# Designing a nanobody against a BTB domain-containing protein

The target is a BTB domain-containing protein from Pristionchus fissidentatus.

Target sequence: MFYGDFQEKGKEEIELKDVSHEEFIELLYVIYPSYRPISMYTYRFIADLADRFQMKYAMDRVEEYLTRAWAVNTMQKLVVADEFRLDVLKMHCLQKYTSLKEIKALESLPEFKAFSHETKSAFCLRLLELIE

Starting nanobody, numbered sequentially along the chain: QVQLQESGGGLVQAGGSLRLSCAVSGITFSEAVMYWYRQAPGKQRELVAIIFKDGLTNYADSAKGRFTISRDNTKNTVYLQMDNLKPEDTAVYYCNAEYRGKDYWGQGTQVTVSS

In silico complex, binder last:
């Protein structure tokens, strides 16, 4: 049940729809020991491709990058963590919010409204930690 | 010891622009969430704009597309650029810092928009 009938071996033919060759080359650089780091310009499409091709190693590199990336704001990190179920990143991001007023200020953002039930529940648990 | 000092208010014709500034001292500014509120005569104080510690912004519906909040952590200052001002924007504008669970308020600056 693969988009474009992805298959293995005599099934090594892969139909890649809507993937730019530049984006695919960037994914290959992450997989091979090329010393090309993930960046604020590449993490999004690398995550998309890693998810599409079920490449856990590449997704782990995306999570590792985002956990330490100062150039990517916390809401952008949470969007990726929610979409790809990156629990370590999600927990890291939630700790950045340190007050009830701060979390309430996020409520009207489109990104917040679009979060999964699981991520909204994680925000609720964070609010409980802040209340004590 | 915490002080918030607003400036840049005044009288302006409808359709005009003003830039409000708020200089903050007595806290680690980069760790504060900064807000602009306003209060028109006879009305409750209302939120206008928010800028988070990491620069993310959020706006009230009445401000979207016309107002821009920004911050300069090297000057410990938050700004509100207000464009295409309307008489309905007439209010006292307040700077608010939320820092380590506490709120700090400026004295406010008057903005008056004439028709």
């Amino acid at each position: 049940m693969f988009y474009g009938d992805f298959q293995e071996k005599g099934k090594e033919e892969i139909e890649l729809k809507d993937v730019s060759h530049e984006e695919f080359i960037e994914l290959l650089y992450v997989i091979y020991p090329s010393y090309r780091p993930i960046s604020m310009y590449t993490y999004r499409f690398i995550a998309d491709l890693a998810d599409r091709f079920q490449m856990k190693y590449a997704m782990d590199r995306v999570e590792e990058y985002l956990t330490r990336a100062w150039a990517v704001n916390t809401m952008q990190k949470l969007v990726v963590a929610d979409e790809f179920r990156l629990d370590v990143l999600k927990m890291h991001c939630l700790q950045k919010y340190t007050s009830l007023k701060e979390i309430k200020a996020l409520e009207s953002l489109p990104e917040f409204k679009a979060f999964s039930h699981e991520t909204k529940s994680a925000f609720c648990l964070r609010l409980l930690e802040l209340i004590e | 010891q915490v002080q918030l000092q607003e400036s840049g208010g005044g009288l302006v014709q409808a359709g005009g622009s003003l830039r409000l500034s708020c200089a903050v001292s007595g806290i680690t500014f980069s760790e504060a969430v900064m807000y602009w509120y306003r209060q028109a005569p006879g009305k409750q104080r209302e939120l206008v704009a928010i800028i988070f510690k990491d620069g993310l912004t959020n706006y009230a519906d009445s401000a979207k597309g016309r107002f821009t909040i920004s911050r300069d952590n090297t000057k410990n200052t938050v700004y509100l650029q207000m464009d295409n001002l309307k008489p309905e924007d007439t209010a006292v504008y307040y700077c608010n810092a939320e820092y380590r669970g506490k709120d700090y308020w400026g004295q406010g600056t008057q903005v008056t928009v004439s028709s």

Every structure and ranking here comes from a computer's prediction of the interface, not from measurement.

## Binder contacts with target Lys101 and its surroundings

What does Y35Q/N58F do to the starting template? Binder Tyr35 rests against target Lys101, while binder Asn58 hydrogen-bonds to target Ser108 and the Ala105 backbone and touches Leu109.

Result: The mutant ranks far worse and cannot be placed reliably on the target. Losing the ring at 35 or adding one at 58 could be responsible.

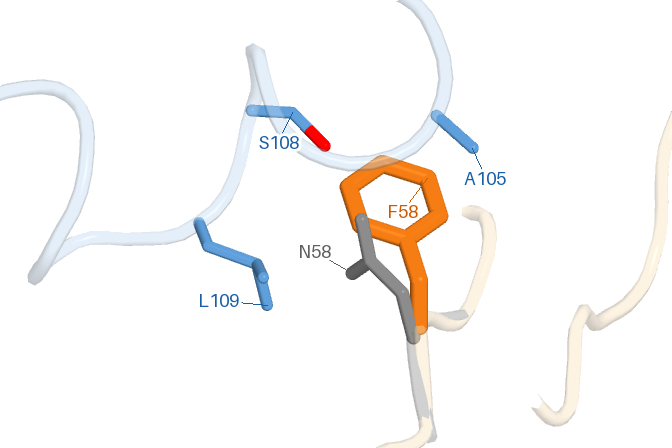
N58F overlaid on the template's pose near target Ala105, Ser108 and Leu109, with the old side chain gray, the new one orange and target residues blue. Throughout, dashed lines are the polar contacts of just the one model drawn; the description keeps to bonds found in a majority of the models.

What about Y35I/D103E? Binder Tyr35 and Asp103 both lie against target Lys101, and Asp103 forms a salt bridge with it.

Result: It ranks far worse, with no dependable binding geometry. The negative charge survives, so the trouble may be the missing ring, the longer acid or both.

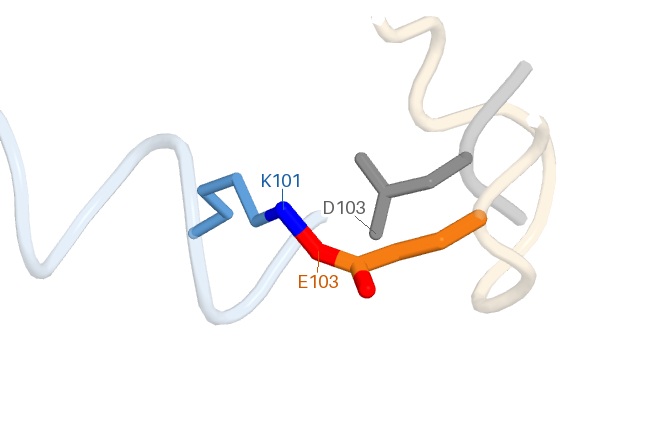
D103E beside target Lys101.

How does E98T/D103E fare? Binder Glu98 hydrogen-bonds to target Ser99 and touches Lys101, the salt-bridge partner of binder Asp103.

Result: This pair also ranks far worse, and its placement is uncertain. Removing one acid and lengthening another plausibly disturbs the arrangement around the lysine.

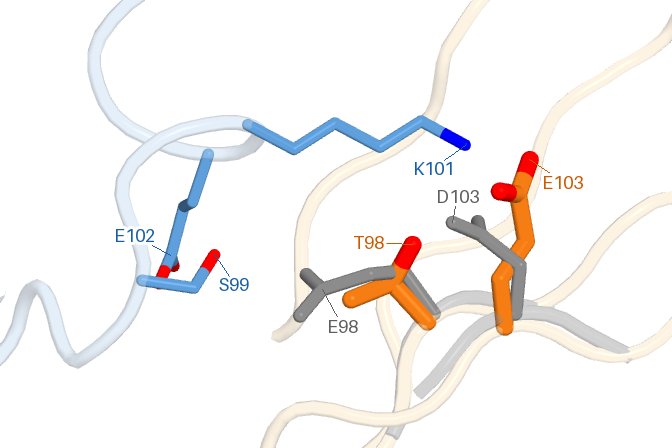
E98T/D103E overlaid on the template's pose near target Ser99, Lys101 and Glu102.

What happens with Y35K/D54G? Binder Tyr35 contacts target Lys101, and binder Asp54 touches target Asn73 and hydrogen-bonds to the Thr74 backbone.

Result: The ranking is far worse, and no trustworthy complex emerges. A lysine at 35 could repel the target's lysine, while glycine has no side chain to hydrogen-bond with. Either might be enough.

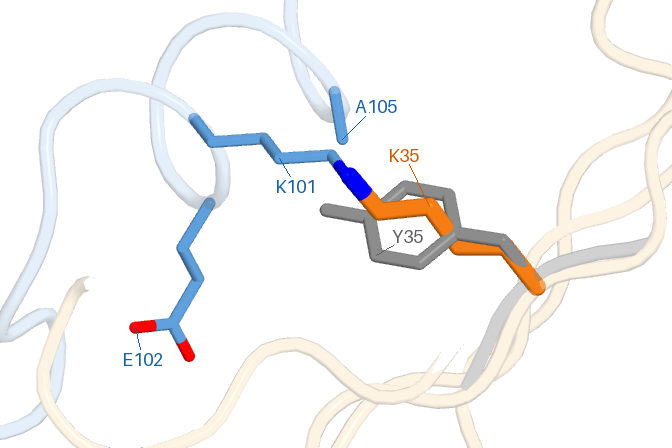
Y35K overlaid on the template's pose near target Lys101, Glu102 and Ala105.

## The CDR3 loop and its CDR2 neighbor

What does E98D do alone? It shortens the binder acid that hydrogen-bonds to target Ser99 and lies against Lys101.

Result: The mutant ranks better and becomes the template. Asp98 makes the same contacts, so they do not explain the gain, though a shorter side chain may be easier to hold in position.

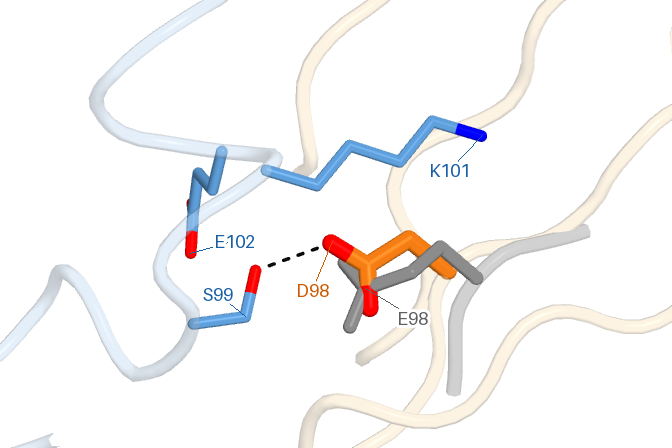
E98D beside target Ser99, Lys101 and Glu102.

How does D54L/G101Y compare? Binder Asp54 meets target Asn73 and the Thr74 backbone, while binder Gly101 only grazes target Ser99.

Result: It ranks far worse, without a reliable docked structure. Leucine cannot replace the aspartate's hydrogen bond, and tyrosine may crowd the CDR3 loop, but their effects cannot be separated.

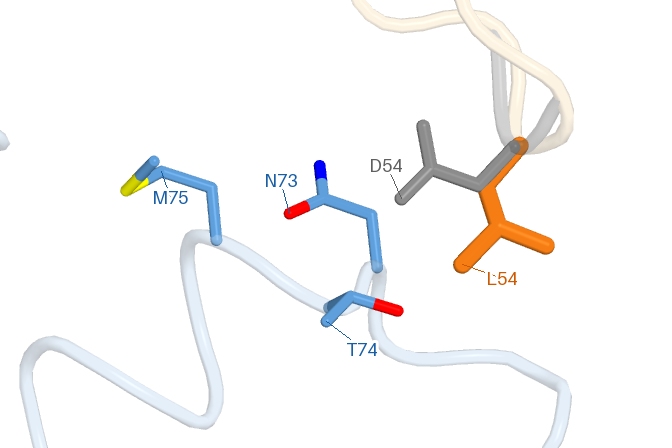
D54L overlaid on the template's pose near target Asn73, Thr74 and Met75.

What follows from D103Q? It puts a neutral amide in place of the binder aspartate that pairs with target Lys101.

Result: This single substitution ranks far worse and leaves the binding position unresolved. Glutamine is both uncharged and longer, so the likely cause is the loss of a closely fitted salt bridge.

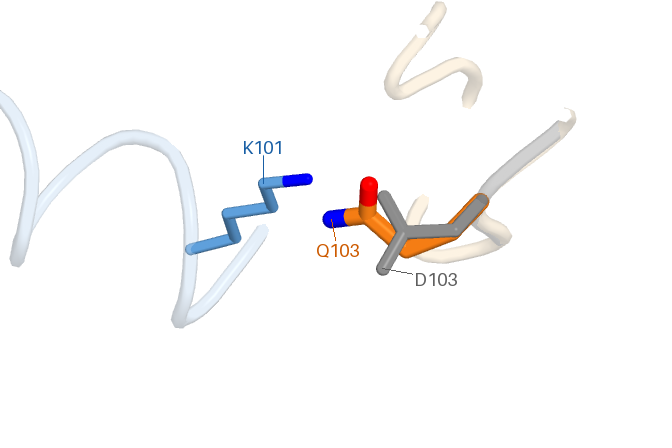
D103Q overlaid on the template's pose beside target Lys101.

## The binder face over target residues 101 to 109

What is the effect of F52I? Binder Phe52 lies across target Glu102, Ala105 and Leu106.

Result: The mutant ranks far worse and finds no convincing placement. Isoleucine is still hydrophobic, which suggests that this helix surface needs the breadth of a flat ring.

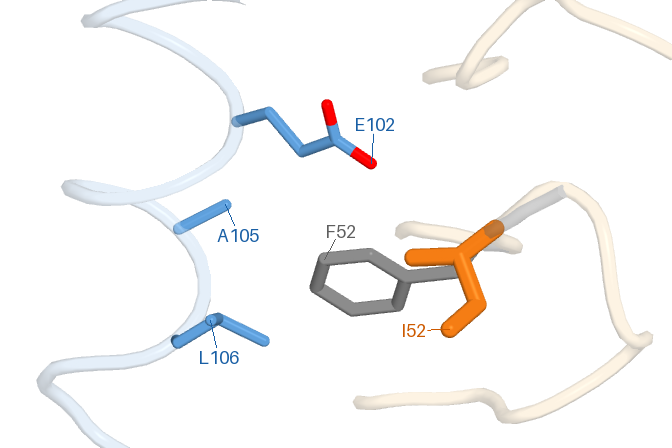
F52I overlaid on the template's pose near target Glu102, Ala105 and Leu106.

How does Y35N do by itself? It swaps the binder ring beside target Lys101 for a small amide.

Result: It ranks far worse, again with an uncertain pose, showing that a change at 35 alone can do this. Tyrosine probably supports the lysine's long hydrocarbon stem in a way asparagine cannot.

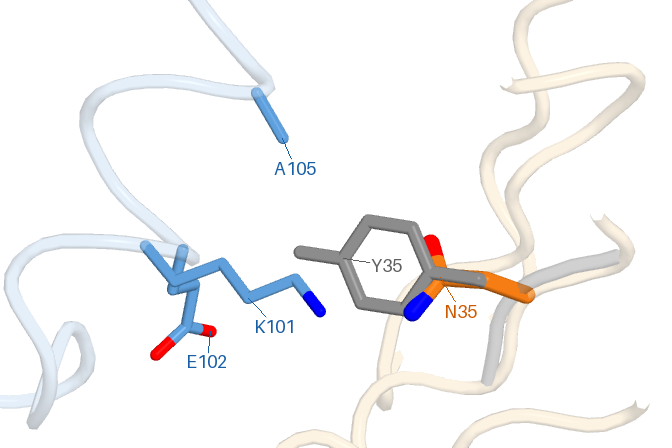
Y35N overlaid on the template's pose near target Lys101, Glu102 and Ala105.

Where does I50F/L56W land? Binder Ile50 touches target Ala105, and binder Leu56 touches target Met75.

Result: The pair ranks far worse. Phe50 still meets target Ala105, while Trp56 spreads over Asn73, Met75, Gln76, Leu109 and Glu111. These contacts do not explain the drop, and a wider footprint is evidently no guarantee of stronger predicted binding.

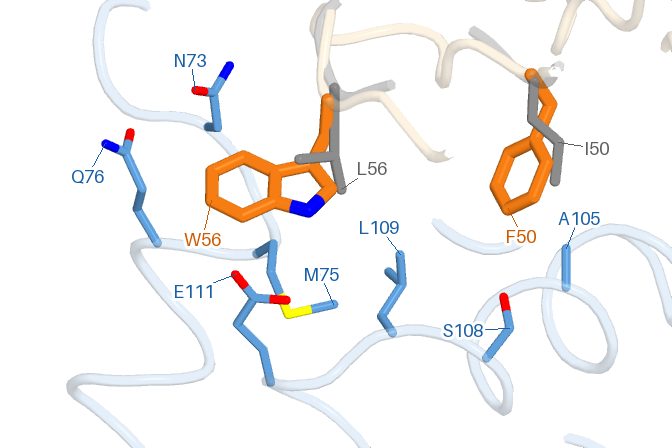
I50F/L56W amid target residues including Asn73, Met75, Ala105, Leu109 and Glu111.

What comes of Y35F/F52L? Binder Tyr35 sits against target Lys101, and binder Phe52 covers target Glu102, Ala105 and Leu106.

Result: The mutant ranks far worse, and its docking is unreliable. Given F52I, losing the ring at 52 could account for this, so the value of Tyr35's hydroxyl remains unknown.

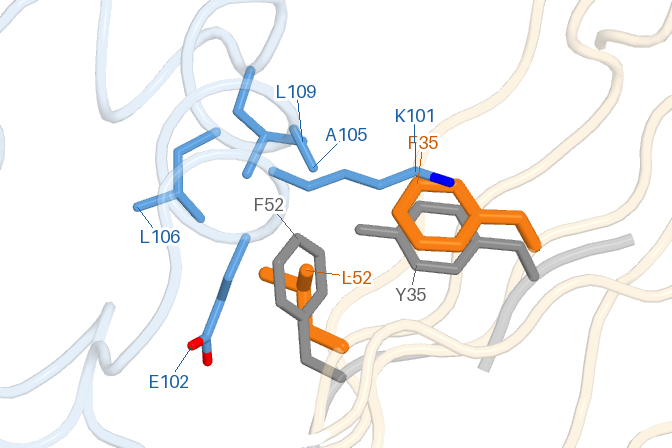
Y35F/F52L near target Lys101, Glu102, Ala105, Leu106 and Leu109.

And Y35S/D103P? These replace the binder ring that contacts target Lys101 and the binder acid that forms a salt bridge with it.

Result: The ranking is far worse, with no settled pose. The lysine probably loses both packing and charge pairing, and proline may also distort the binder's backbone.

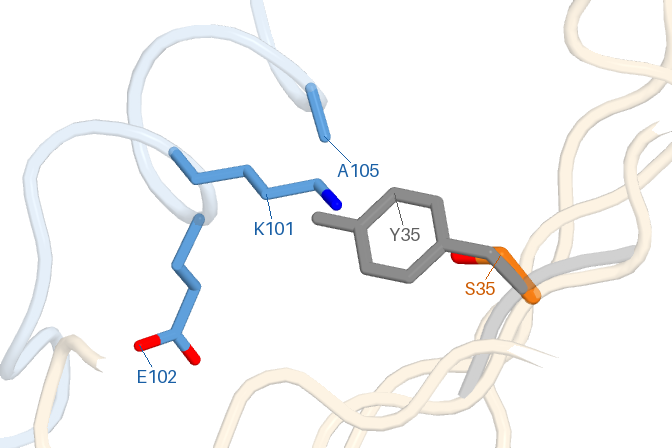
Y35S overlaid on the template's pose near target Lys101, Glu102 and Ala105.

## Polar contacts at target Glu102, Lys101 and Thr74

What does V33T/K53W bring? Binder Val33 touches target Glu102. Binder Lys53 forms a salt bridge with that glutamate and hydrogen-bonds to the target's Lys96 backbone.

Result: This mutant ranks better and is the new template. Thr33 keeps the contact with target Glu102 and adds a hydrogen bond, while Trp53 lies against target Lys96, Tyr97 and Glu102. Binder Leu56 now reaches target Leu109, and binder Asp98 sits near the like-charged target Glu102. The new hydrogen bond and aromatic packing together seem to outweigh the lost salt bridge, though neither substitution is tested alone.

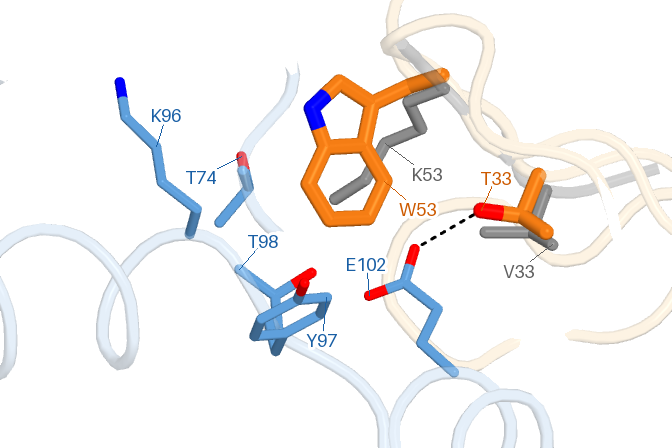
V33T/K53W near target Thr74, Lys96, Tyr97, Thr98 and Glu102.

How does D103K play out? It reverses the charge of the binder residue that forms a salt bridge with target Lys101.

Result: It ranks far worse. Binder Lys103 still touches target Lys101, as binder Tyr37 now does, but the salt bridge is gone. Attraction has probably turned into repulsion.

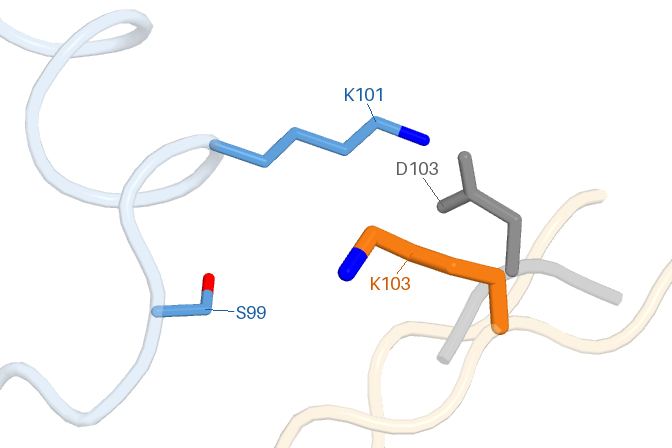
D103K beside target Ser99 and Lys101.

What about D54Q/D103E? Binder Asp54 touches target Asn73 and hydrogen-bonds to Thr74 and its backbone, while binder Asp103 pairs with target Lys101.

Result: The mutant ranks far worse, although Glu103 keeps the salt bridge. Gln54 leaves target Thr74 and hydrogen-bonds to Tyr97 and, through a backbone bond, Asn73. Binder Phe52 gains target Leu109 and binder Trp53 hydrogen-bonds to target Glu102, but binder Ile50 and Asn58 lose their contacts with target Ala105. The longer side chains may shift the binder into a poorer fit.

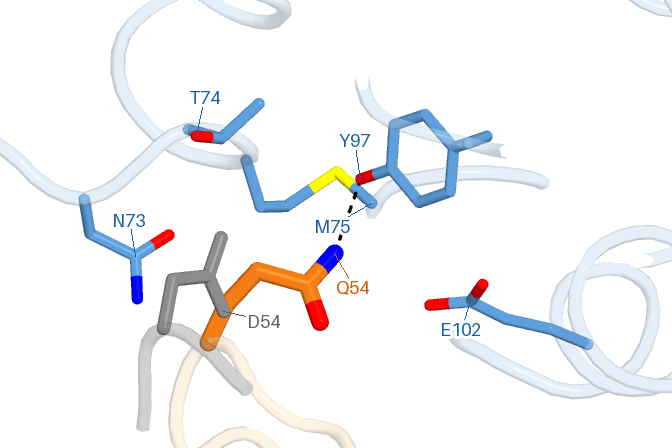
D54Q near target Asn73, Thr74, Met75, Tyr97 and Glu102.

## The CDR2 surface and the CDR3 tip

How does I50W/F52V rank? Binder Ile50 contacts target Ala105, and binder Phe52 now meets target Tyr97, Glu102, Ala105 and Leu106.

Result: It ranks far worse and has no credible placement. Valine removes the ring, as isoleucine and leucine do at 52, and tryptophan at 50 either fails to compensate or adds crowding.

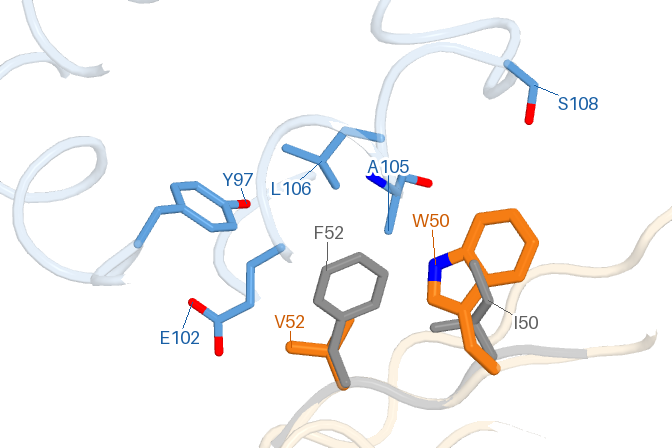
I50W/F52V overlaid on the template's pose near target Tyr97, Glu102, Ala105, Leu106 and Ser108.

What happens with L56F/N58I? Binder Leu56 touches target Asn73, Met75 and Leu109. Binder Asn58 also touches Leu109 and hydrogen-bonds to target Ser108 and the Ala105 backbone.

Result: The pair ranks better and takes over as the template. Phe56 keeps the leucine's partners, and Ile58 gives up the hydrogen bonds to rest on target Ala105 and Leu109. Binder Ile50 and Phe52 lose touch with Ala105. This largely nonpolar patch probably suits hydrophobic cover, though the credit belongs to the two substitutions jointly.

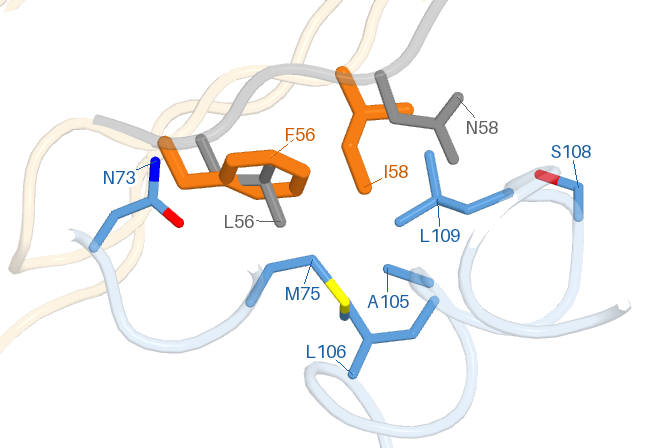
L56F/N58I amid target residues including Asn73, Met75, Ala105, Ser108 and Leu109.

What does G101Q do? Binder Gly101 makes only glancing contact with target Thr98 and Ser99.

Result: The mutant ranks about level with the template, which stays unchanged. Gln101 lies against target Ser99 and hydrogen-bonds to the backbones of Leu100 and Leu130, while binder Trp53 trades target Glu102 for Thr74. The new bonds may merely offset the cost of fixing a flexible side chain in place.

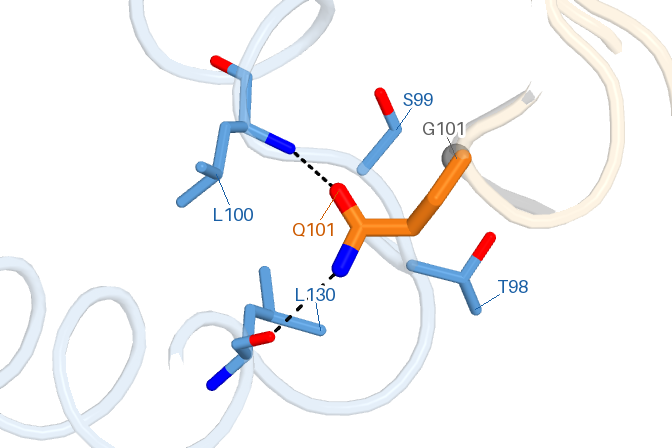
G101Q near target Thr98, Ser99, Leu100 and Leu130.

## What this target wants from a binder

The best design carries V33T/K53W/L56F/N58I/E98D. It ranks far better than the starting nanobody, and its interface is predicted with confidence.

Final sequence: QVQLQESGGGLVQAGGSLRLSCAVSGITFSEATMYWYRQAPGKQRELVAIIFWDGFTIYADSAKGRFTISRDNTKNTVYLQMDNLKPEDTAVYYCNADYRGKDYWGQGTQVTVSS

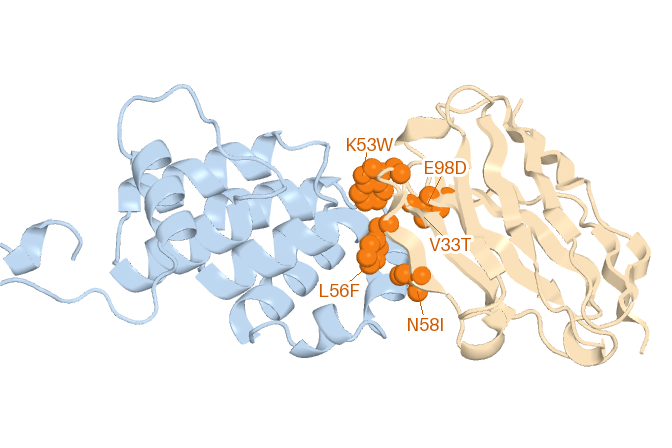
The whole final complex, with the target pale blue, the binder pale orange and side chains that differ from the start as orange spheres.

Around target Lys101, the predictions favor binder Tyr35 for packing, Asp103 for a salt bridge and the short acid Asp98, which also hydrogen-bonds to target Ser99. Binder Asn96 hydrogen-bonds to the lysine too, but is never varied.

Around target Tyr97, Glu102 and Leu106, they favor the ring of binder Phe52, alongside the pairing of Thr33 as a hydrogen-bond donor with a broad aromatic Trp53. Over target Met75, Ala105 and Leu109, they favor the hydrophobic combination of binder Phe56 and Ile58. Binder Asp54 supplies the hydrogen bonds to target Thr74, while binder position 101 accepts glutamine without benefit.

The clearest things to avoid, each supported by a single substitution, are a small polar residue at binder position 35, an aliphatic replacement for the ring at 52, and a neutral amide or positive charge at 103. The predictions also lean against glutamate at 103, replacing Asp54, large rings at 50 and tryptophan at 56, although these appear only alongside other substitutions.